# Changes to an antibody Fv against a Fibrobacter DUF4258 protein

The target is a DUF4258 domain-containing protein from Fibrobacter.

Target sequence: MNIKISEHAKQRMDERGVSEEQVRNFFDSNEPISYWKISDFDNSVILVDTVFDGCKFRLVYNALTDTLITLFPRR

Starting Fv, numbered sequentially along each chain: VH: QVQLQQSGPRLVRPSQTLSLTCAISGDSISNGKAYWSWIRQSPSRGLEWLGRTHGDPDYDNDYAVSVKSRITVNPDTSRNQFTLQLNSVTPEDTALYYCARGEVNLGGRRYAFGAYWGQGTLVTVSS VL: QSALTQPASVSGSPGQSITISCTGTSSDIGSGIFVNWYQQHPDKAPKVLLYEVSKRPSGVSSRFSGSKSGNTASLTISGLQAEDQADYHCSSAAGGNTWVFGGGTKLTVL

In silico complex, binder last:
């Protein structure tokens, strides 16, 4: 899967120590997602929870444009 | 292979609670990787998605607006099943009820529900 | 009453193509990609036919195709066969991580 990573997402990844390789490996996985939901604001956007290096993150992904918009840590 | 087996009463009186059970084999409700849903079908309303559970207490269930005030979907990890409770039923709740499993992955299938279906349970709400 | 509008019935002869429409609003069909189609034979549970507007699960014939424009999704069945006689249902994400269905379409193969 060849996703686009927005400049905003790249900045968030740098701030949180998440590599482009980790993100691409996650999106290239055929494993079922442990949690996802459709955004309340845009039916093309999904919120996806995953773990990078033992830390929980929520990814904001536009499934129409195949673009990671941003990510942020979860507790 | 994943199979969903439904059970529950087929006749319920108005104002009572409709309770149905969906037992899971070939998968675990506690694996946190699937969505477990209830859908019903009637001649007057067609198919209606009622709600789902993730099976993980860290995540809220989602319910259809039309039933949100009356519905609960409960996972039961010890019995590998999930239940539907629909309170204060009326004859308009008469329908064929299905449970279903959904699976989502980013590289392929994003079936939020309906990848696997139970056999259906016809519930009549009548005096 | 269903949130999405489908014709109550359509018919076609073997070998023909038919199209079933599913019309919603900008809050469901019009705003996203999570539109599914289900095929349901008599006395059977529905089965996923298409997901994400036009994607086919493994094992679904390429005779089934889907599209959407604005607030309307479409299912097209080409090379109509007798076993295609069934009910067809559309569904869409509808905000707040909820889902709605169309009223269903009975396809008759003449």
């Amino acid at each position: 899967m060849n996703i686009k990573i927005s400049e905003h997402a790249k900045q968030r990844m740098d701030e949180r120590g998440v590599s482009e390789e980790q993100v691409r490996n996650f999106f290239d996985s055929n494993e079922p997602i442990s949690y996802w939901k459709i955004s309340d604001f845009d039916n093309s956007v999904i919120l996806v929870d995953t773990v990078f290096d033992g830390c929980k993150f929520r990814l904001v992904y536009n499934a129409l444009t195949d673009t990671l918009i941003t990510l942020f840590p979860r507790r | 292979q994943v199979q969903l087996q439904q059970s529950g009463p087929r006749l319920v009186r108005p104002s009572q609670t409709l309770s149905l059970t969906c037992a899971i084999s070939g998968d675990s409700i506690s694996n946190g990787k699937a969505y477990w849903s209830w859908i019903r079908q009637s001649p007057s309303r067609g198919l209606e998605w009622l709600g789902r559970t993730h099976g993980d207490p860290d995540y809220d269930n989602d319910y259809a607006v039309s039933v949100k005030s009356r519905i609960t979907v409960n996972p039961d990890t010890s019995r590998n099943q999930f239940t539907l409770q629909l309170n204060s039923v009326t004859p308009e709740d008469t329908a064929l009820y299905y449970c279903a499993r959904g699976e989502v992955n980013l590289g392929g299938r994003r079936y939020a529900f309906g990848a696997y279906w139970g056999q259906g349970t016809l519930v009549t709400v009548s005096s | 009453q269903s949130a999405l509008t489908q014709p109550a019935s359509v018919s076609g002869s073997p070998g023909q193509s038919i199209t079933i429409s599913c019309t919603g609003t900008s809050s469901d069909i019009g705003s996203g990609i999570f539109v599914n189609w289900y095929q349901q034979h008599p006395d059977k549970a529905p089965k996923v036919l298409l997901y994400e507007v036009s994607k086919r699960p493994s094992g679904v014939s390429s005779r089934f195709s889907g599209s959407k424009s604005g607030n309307t999704a479409s299912l097209t069945i080409s090379g109509l066969q007798a076993e295609d006689q069934a009910d067809y249902h559309c569904s869409s994400a509808a905000g707040g991580n909820t889902w709605v269905f169309g009223g269903g379409t009975k396809l008759t193969v003449l």

Every structure and outcome here comes from computational prediction, and nothing about binding has been measured.

1. Light-chain G95→S ranks worse than the starting design, which remains the parent. The glycine backbone hydrogen-bonds to target N43, whereas serine holds no lasting contact. Glycine's flexibility may let this part of CDR-L3 turn its backbone toward the target.

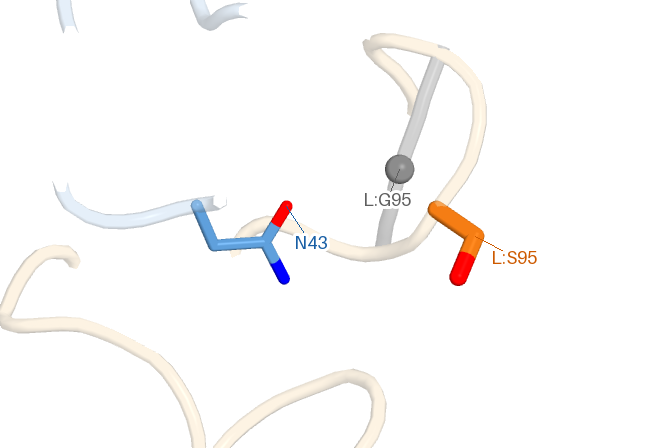
Light-chain G95→S near target N43, with the old side chain gray, the new one orange and the target blue. In every panel, a dashed line is a polar contact in that particular model; the text counts only contacts that most of the models share.

2. With heavy-chain Y59→M/E103→M and light-chain D28→Y/G95→H, computed binding goes down sharply. In the parent, heavy-chain Y59 lies against target Y35 and hydrogen-bonds to target D49, while light-chain G95 bonds to target N43. The mutant cannot be placed reliably on the target, so its contacts offer no explanation.

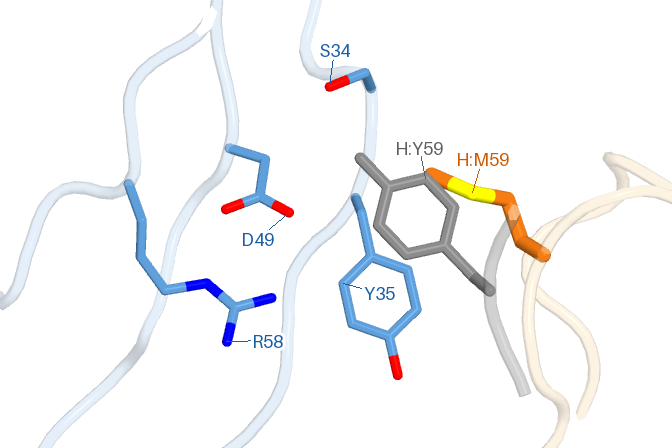
Heavy-chain Y59→M with target S34, Y35, D49 and R58.

3. The mutant carrying heavy-chain Y59→F/V104→W and light-chain G95→L/G96→T ranks lower. The tryptophan reaches target I46 and the leucine meets target F41, D42 and N43, but hydrogen bonds from the replaced residues to target D49 and N43 disappear. The added bulk may not repay those polar losses, though no single change can be blamed.

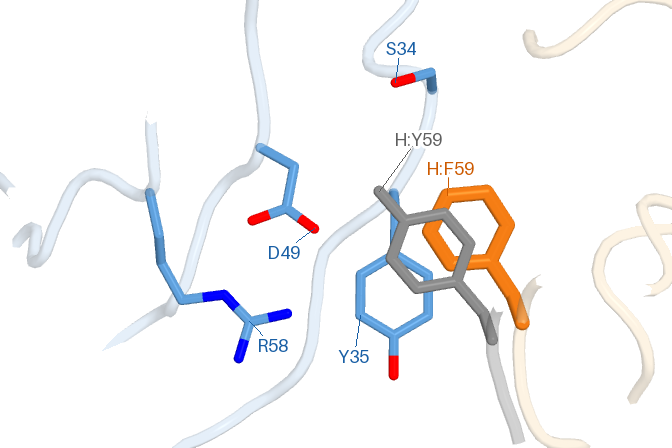
Heavy-chain Y59→F beside target S34, Y35, D49 and R58.

4. Heavy-chain Y59→F alone is predicted to be harmful. The ring still rests against target Y35 and D49, but without its hydroxyl it cannot hydrogen-bond to the aspartate. Heavy-chain H54 also loses contact with target Y35. This suggests that the hydroxyl helps seat CDR-H2 on the target's strands.

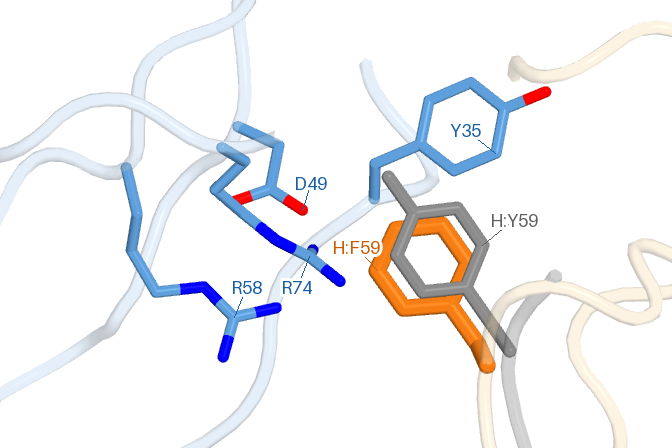
Heavy-chain Y59→F with target Y35, D49, R58 and R74.

5. Heavy-chain R52→K with light-chain S27→G/G32→E/I33→L ranks worse. In the parent's CDR-L1, light-chain S27 bonds through its backbone to target N43, and light-chain I33 covers the hydrophobic target residues A63 and L64. The mutant's position is too uncertain to show what becomes of these contacts.

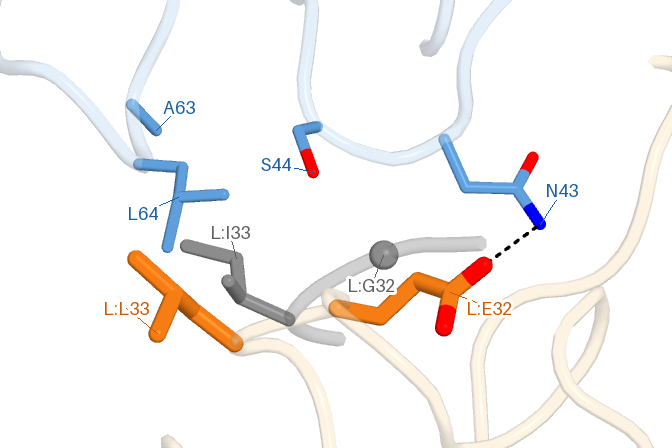
Light-chain G32→E/I33→L near target N43, S44, A63 and L64.

6. Heavy-chain Y35→Q ranks better, and this mutant becomes the parent. Like the tyrosine, the CDR-H1 glutamine lies against target W36 and hydrogen-bonds to its backbone. New backbone hydrogen bonds run from heavy-chain K33 to target W36 and from heavy-chain L106 to target N30. Light-chain A93 gains contact with target N43, while light-chain S31 loses its bond to target S44. A slimmer, flexible side chain may preserve the local bond while letting neighboring loops settle closer.

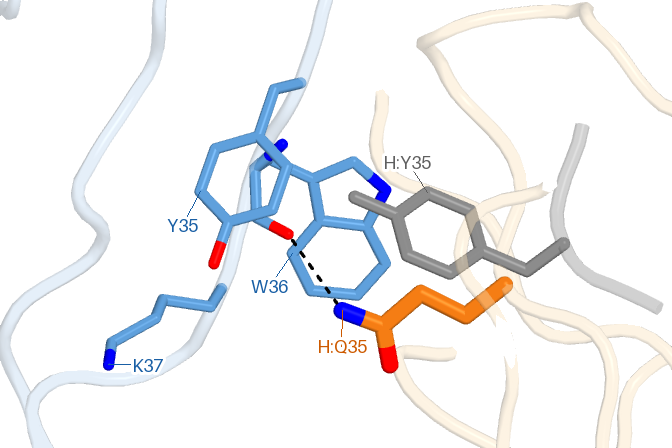
Heavy-chain Y35→Q beside target Y35, W36 and K37.

7. Combining heavy-chain K33→F with light-chain I33→W/A94→Q/N97→Y is predicted to be very harmful. The phenylalanine spreads over target N30 through I33 but gives up lysine's salt bridge to target E31. Light-chain W33 keeps target L64 and loses A63, and light-chain Y97 trades a bond to the target I38 backbone for one to target D40. Any of these shifts could contribute.

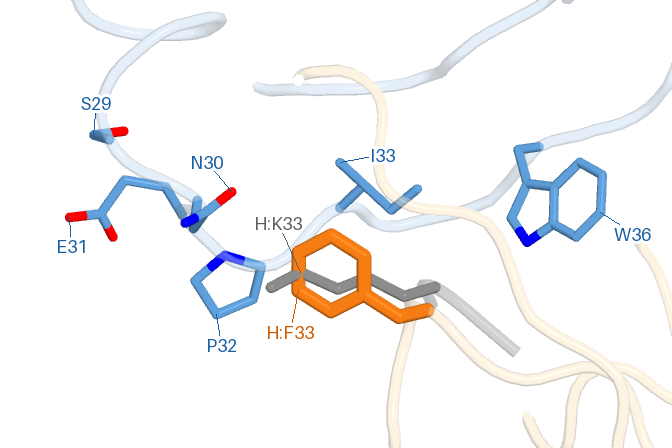
Heavy-chain K33→F with target S29 through I33 and W36.

8. After heavy-chain Y59→T, computed binding goes down steeply. Threonine still touches target Y35, but the hydrogen bond to target D49 is gone. Its hydroxyl probably sits too near the backbone to reach. Taken with the phenylalanine mutant, this implies that tyrosine's long ring and its polar tip both matter.

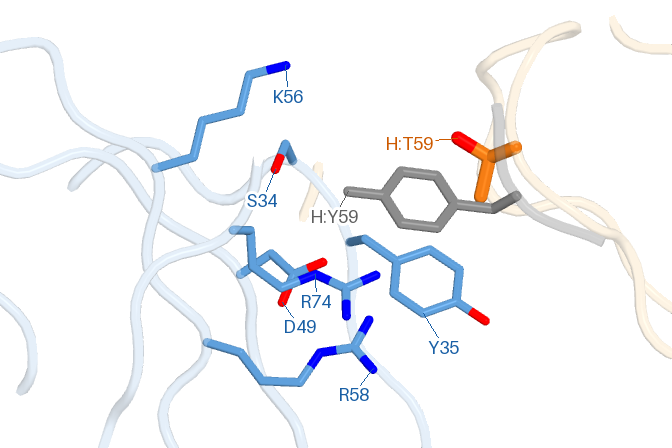
Heavy-chain Y59→T among target S34, Y35, D49, K56, R58 and R74.

9. Light-chain G32→N ranks lower. Glycine only grazes target N43 and S44, while asparagine makes fuller contact with N43. Meanwhile light-chain A93 loses that same target residue, and heavy-chain R109 picks up target M1. A side chain here may disturb how the light-chain loops fit around target N43.

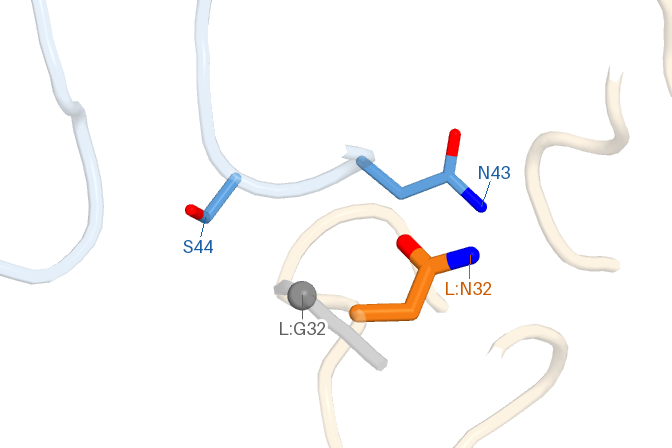
Light-chain G32→N next to target N43 and S44.

10. The heavy-chain V104→A mutant ranks far worse. Alanine keeps this CDR-H3 position in contact with target W36 and even adds a bond between its backbone and that of target I33. However, heavy-chain K33 loses its interactions with target E31, I33 and W36. Valine's branched side chain seems to fill space that supports the surrounding interface.

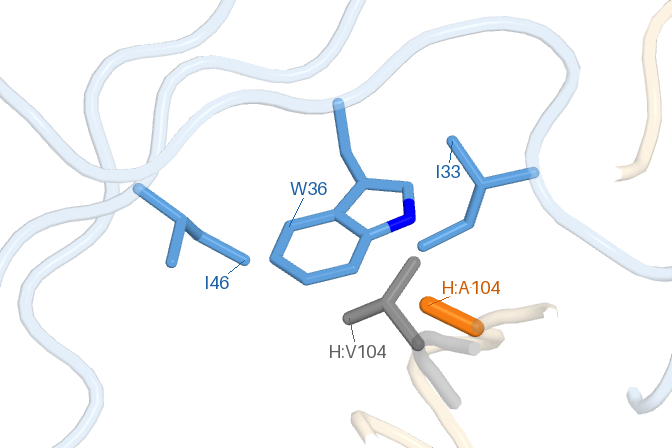
Heavy-chain V104→A with target I33, W36 and I46.

11. Heavy-chain Y59→L/V104→Y plus light-chain G32→Q/N97→E ranks much lower. The replaced residues include the parent's hydrogen-bond partners for target D49 and I38, along with the valine against target W36. No dependable arrangement of the complex emerges, leaving the cause unresolved.

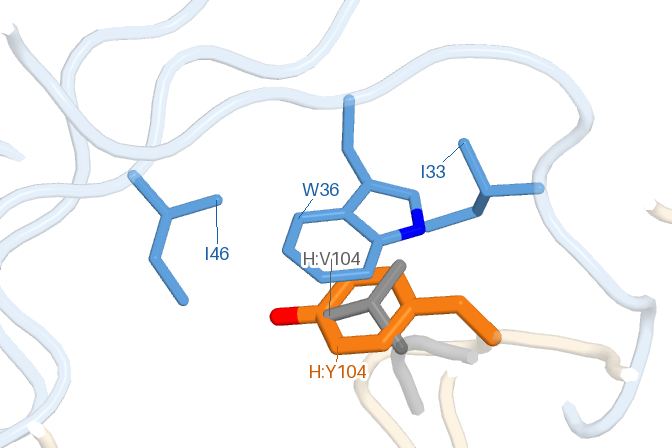
Heavy-chain V104→Y beside target I33, W36 and I46.

12. For heavy-chain D56→L/Y59→L/R110→K with light-chain G96→A, computed binding goes down a long way. Three of these positions only skim the target in the parent, whereas heavy-chain Y59 makes a bond to target D49 that a leucine side chain cannot. That loss is a plausible cause, but the mutant's placement is too doubtful to confirm it.

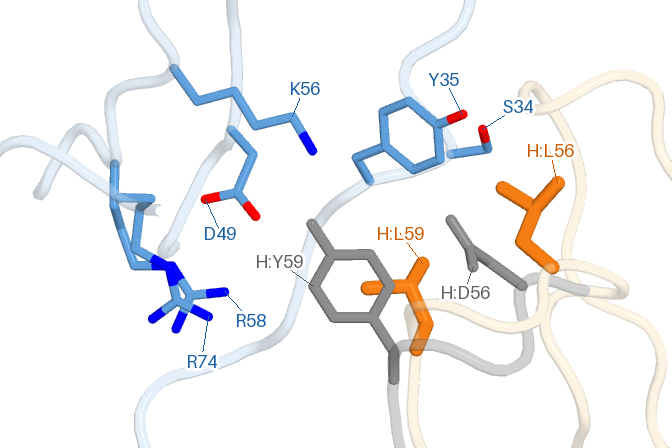
Heavy-chain D56→L/Y59→L with target S34, Y35, D49, K56, R58 and R74.

13. Heavy-chain K33→S/D56→N/G108→E/A112→V ranks higher, and all four changes pass into the new parent. Serine keeps the contact with target I33 and the backbone bond to target W36, so the lost salt bridge to target E31 appears dispensable here. Heavy-chain N56 only brushes target S34, as the aspartate does, and heavy-chain E108 and V112 make no persistent contact. Elsewhere, heavy-chain L106 loses target Y61, while heavy-chain R109 now lies against target F27 and bonds to its backbone. The gain may come indirectly from a repositioned CDR-H3, but it cannot be assigned to one change.

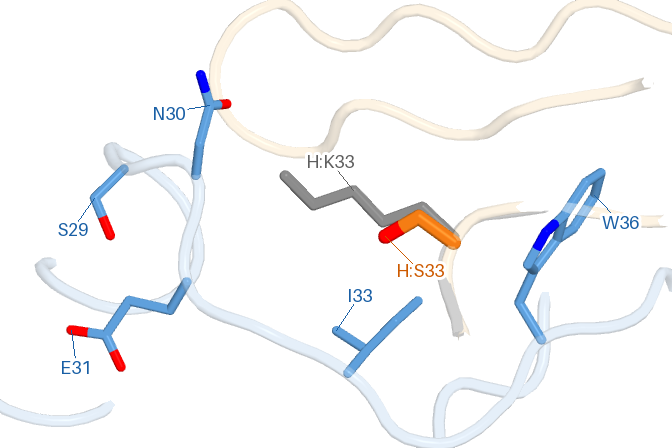
Heavy-chain K33→S near target S29, N30, E31, I33 and W36.

14. Light-chain P57→A is predicted to be harmless, ranking about level with the parent, and is not carried forward. Neither proline nor alanine engages the target from this CDR-L2 position, which fits the neutral outcome.

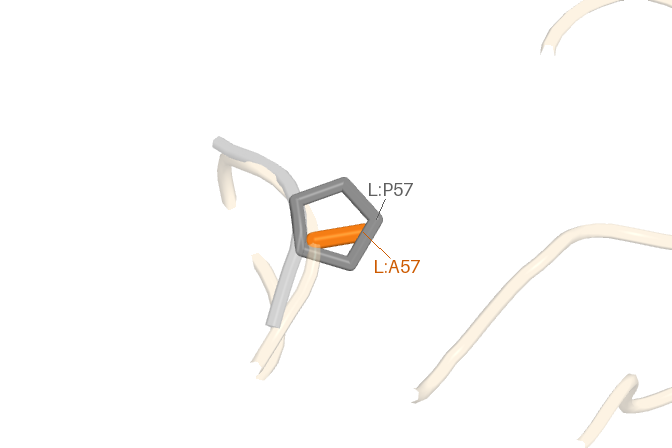
Light-chain P57→A, with no target residue near enough to draw.

15. Heavy-chain S33→W/V104→D together with light-chain F34→L/G96→Y ranks far worse. The new aromatic residues make contacts with target F26, E31 and D40. Against that, the aspartate loses target W36, the leucine loses target S44 and I46, and heavy-chain L106 leaves target F26 and V48. Erosion of the hydrophobic interface is a likely explanation, although the four changes are not separated.

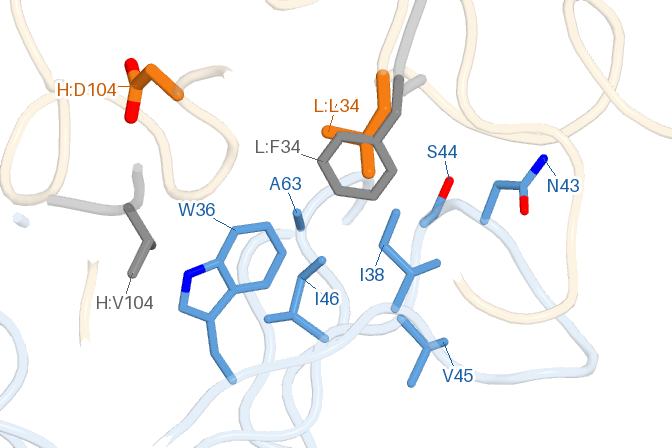
Light-chain F34→L and heavy-chain V104→D with target W36, I38, N43 through I46, and A63.

16. Light-chain S27→L leaves computed binding about unchanged, and the parent is kept. Serine's backbone bond to target N43 gives way to a glancing contact. New interactions of light-chain S31 with target N43 and heavy-chain G107 with target N30 may compensate.

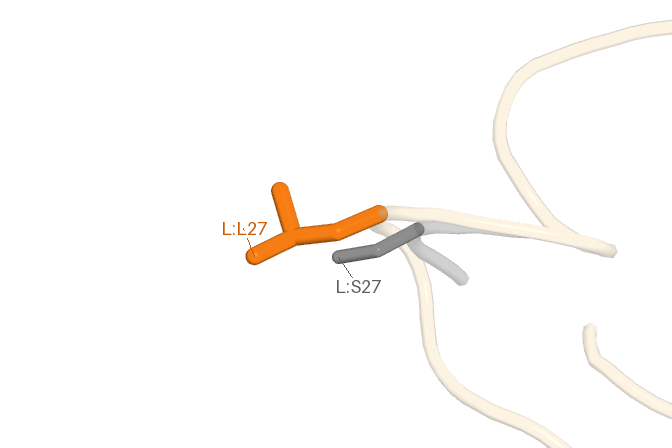
Light-chain S27→L, with no target residue close enough to show.

The best design overall is mutant 13, which ranks far better than the start and carries heavy-chain K33→S/Y35→Q/D56→N/G108→E/A112→V. Its interface is predicted with confidence.

Final sequence: VH: QVQLQQSGPRLVRPSQTLSLTCAISGDSISNGSAQWSWIRQSPSRGLEWLGRTHGNPDYDNDYAVSVKSRITVNPDTSRNQFTLQLNSVTPEDTALYYCARGEVNLGERRYVFGAYWGQGTLVTVSS VL: QSALTQPASVSGSPGQSITISCTGTSSDIGSGIFVNWYQQHPDKAPKVLLYEVSKRPSGVSSRFSGSKSGNTASLTISGLQAEDQADYHCSSAAGGNTWVFGGGTKLTVL

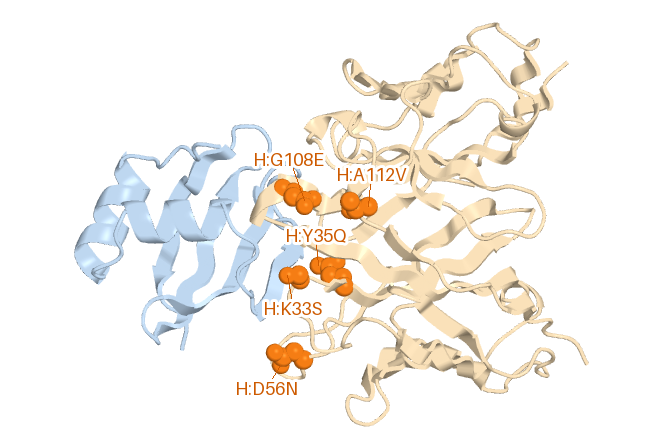
The final complex, with the target pale blue, the binder pale orange and side chains that differ from the start as orange spheres.

Against this target, the predictions favor hydrophobic contact around target W36, framed by hydrogen bonds. They prefer glutamine to tyrosine at heavy-chain 35, bonding to the target W36 backbone, and a medium-sized nonpolar valine at heavy-chain 104. Heavy-chain 59 does best as tyrosine, with its ring on target Y35 and its hydroxyl reaching target D49. A small serine suffices at heavy-chain 33. In the final model, heavy-chain L106 covers target F26, F27 and V48, while positively charged heavy-chain R109 pairs with target D28 and D66.

The favored design also keeps hydrophobic light-chain I33 against target A63 and L64, and aromatic light-chain F34 and W99 around target I38, whose backbone bonds to light-chain N97. Glycine is preferred at light-chain 32 and 95, near target N43. The predictions argue against adding side chains at those glycines, shrinking heavy-chain V104, or stripping heavy-chain Y59 of its hydroxyl or ring. They also disfavor combinations that add bulky new contacts at the expense of established ones.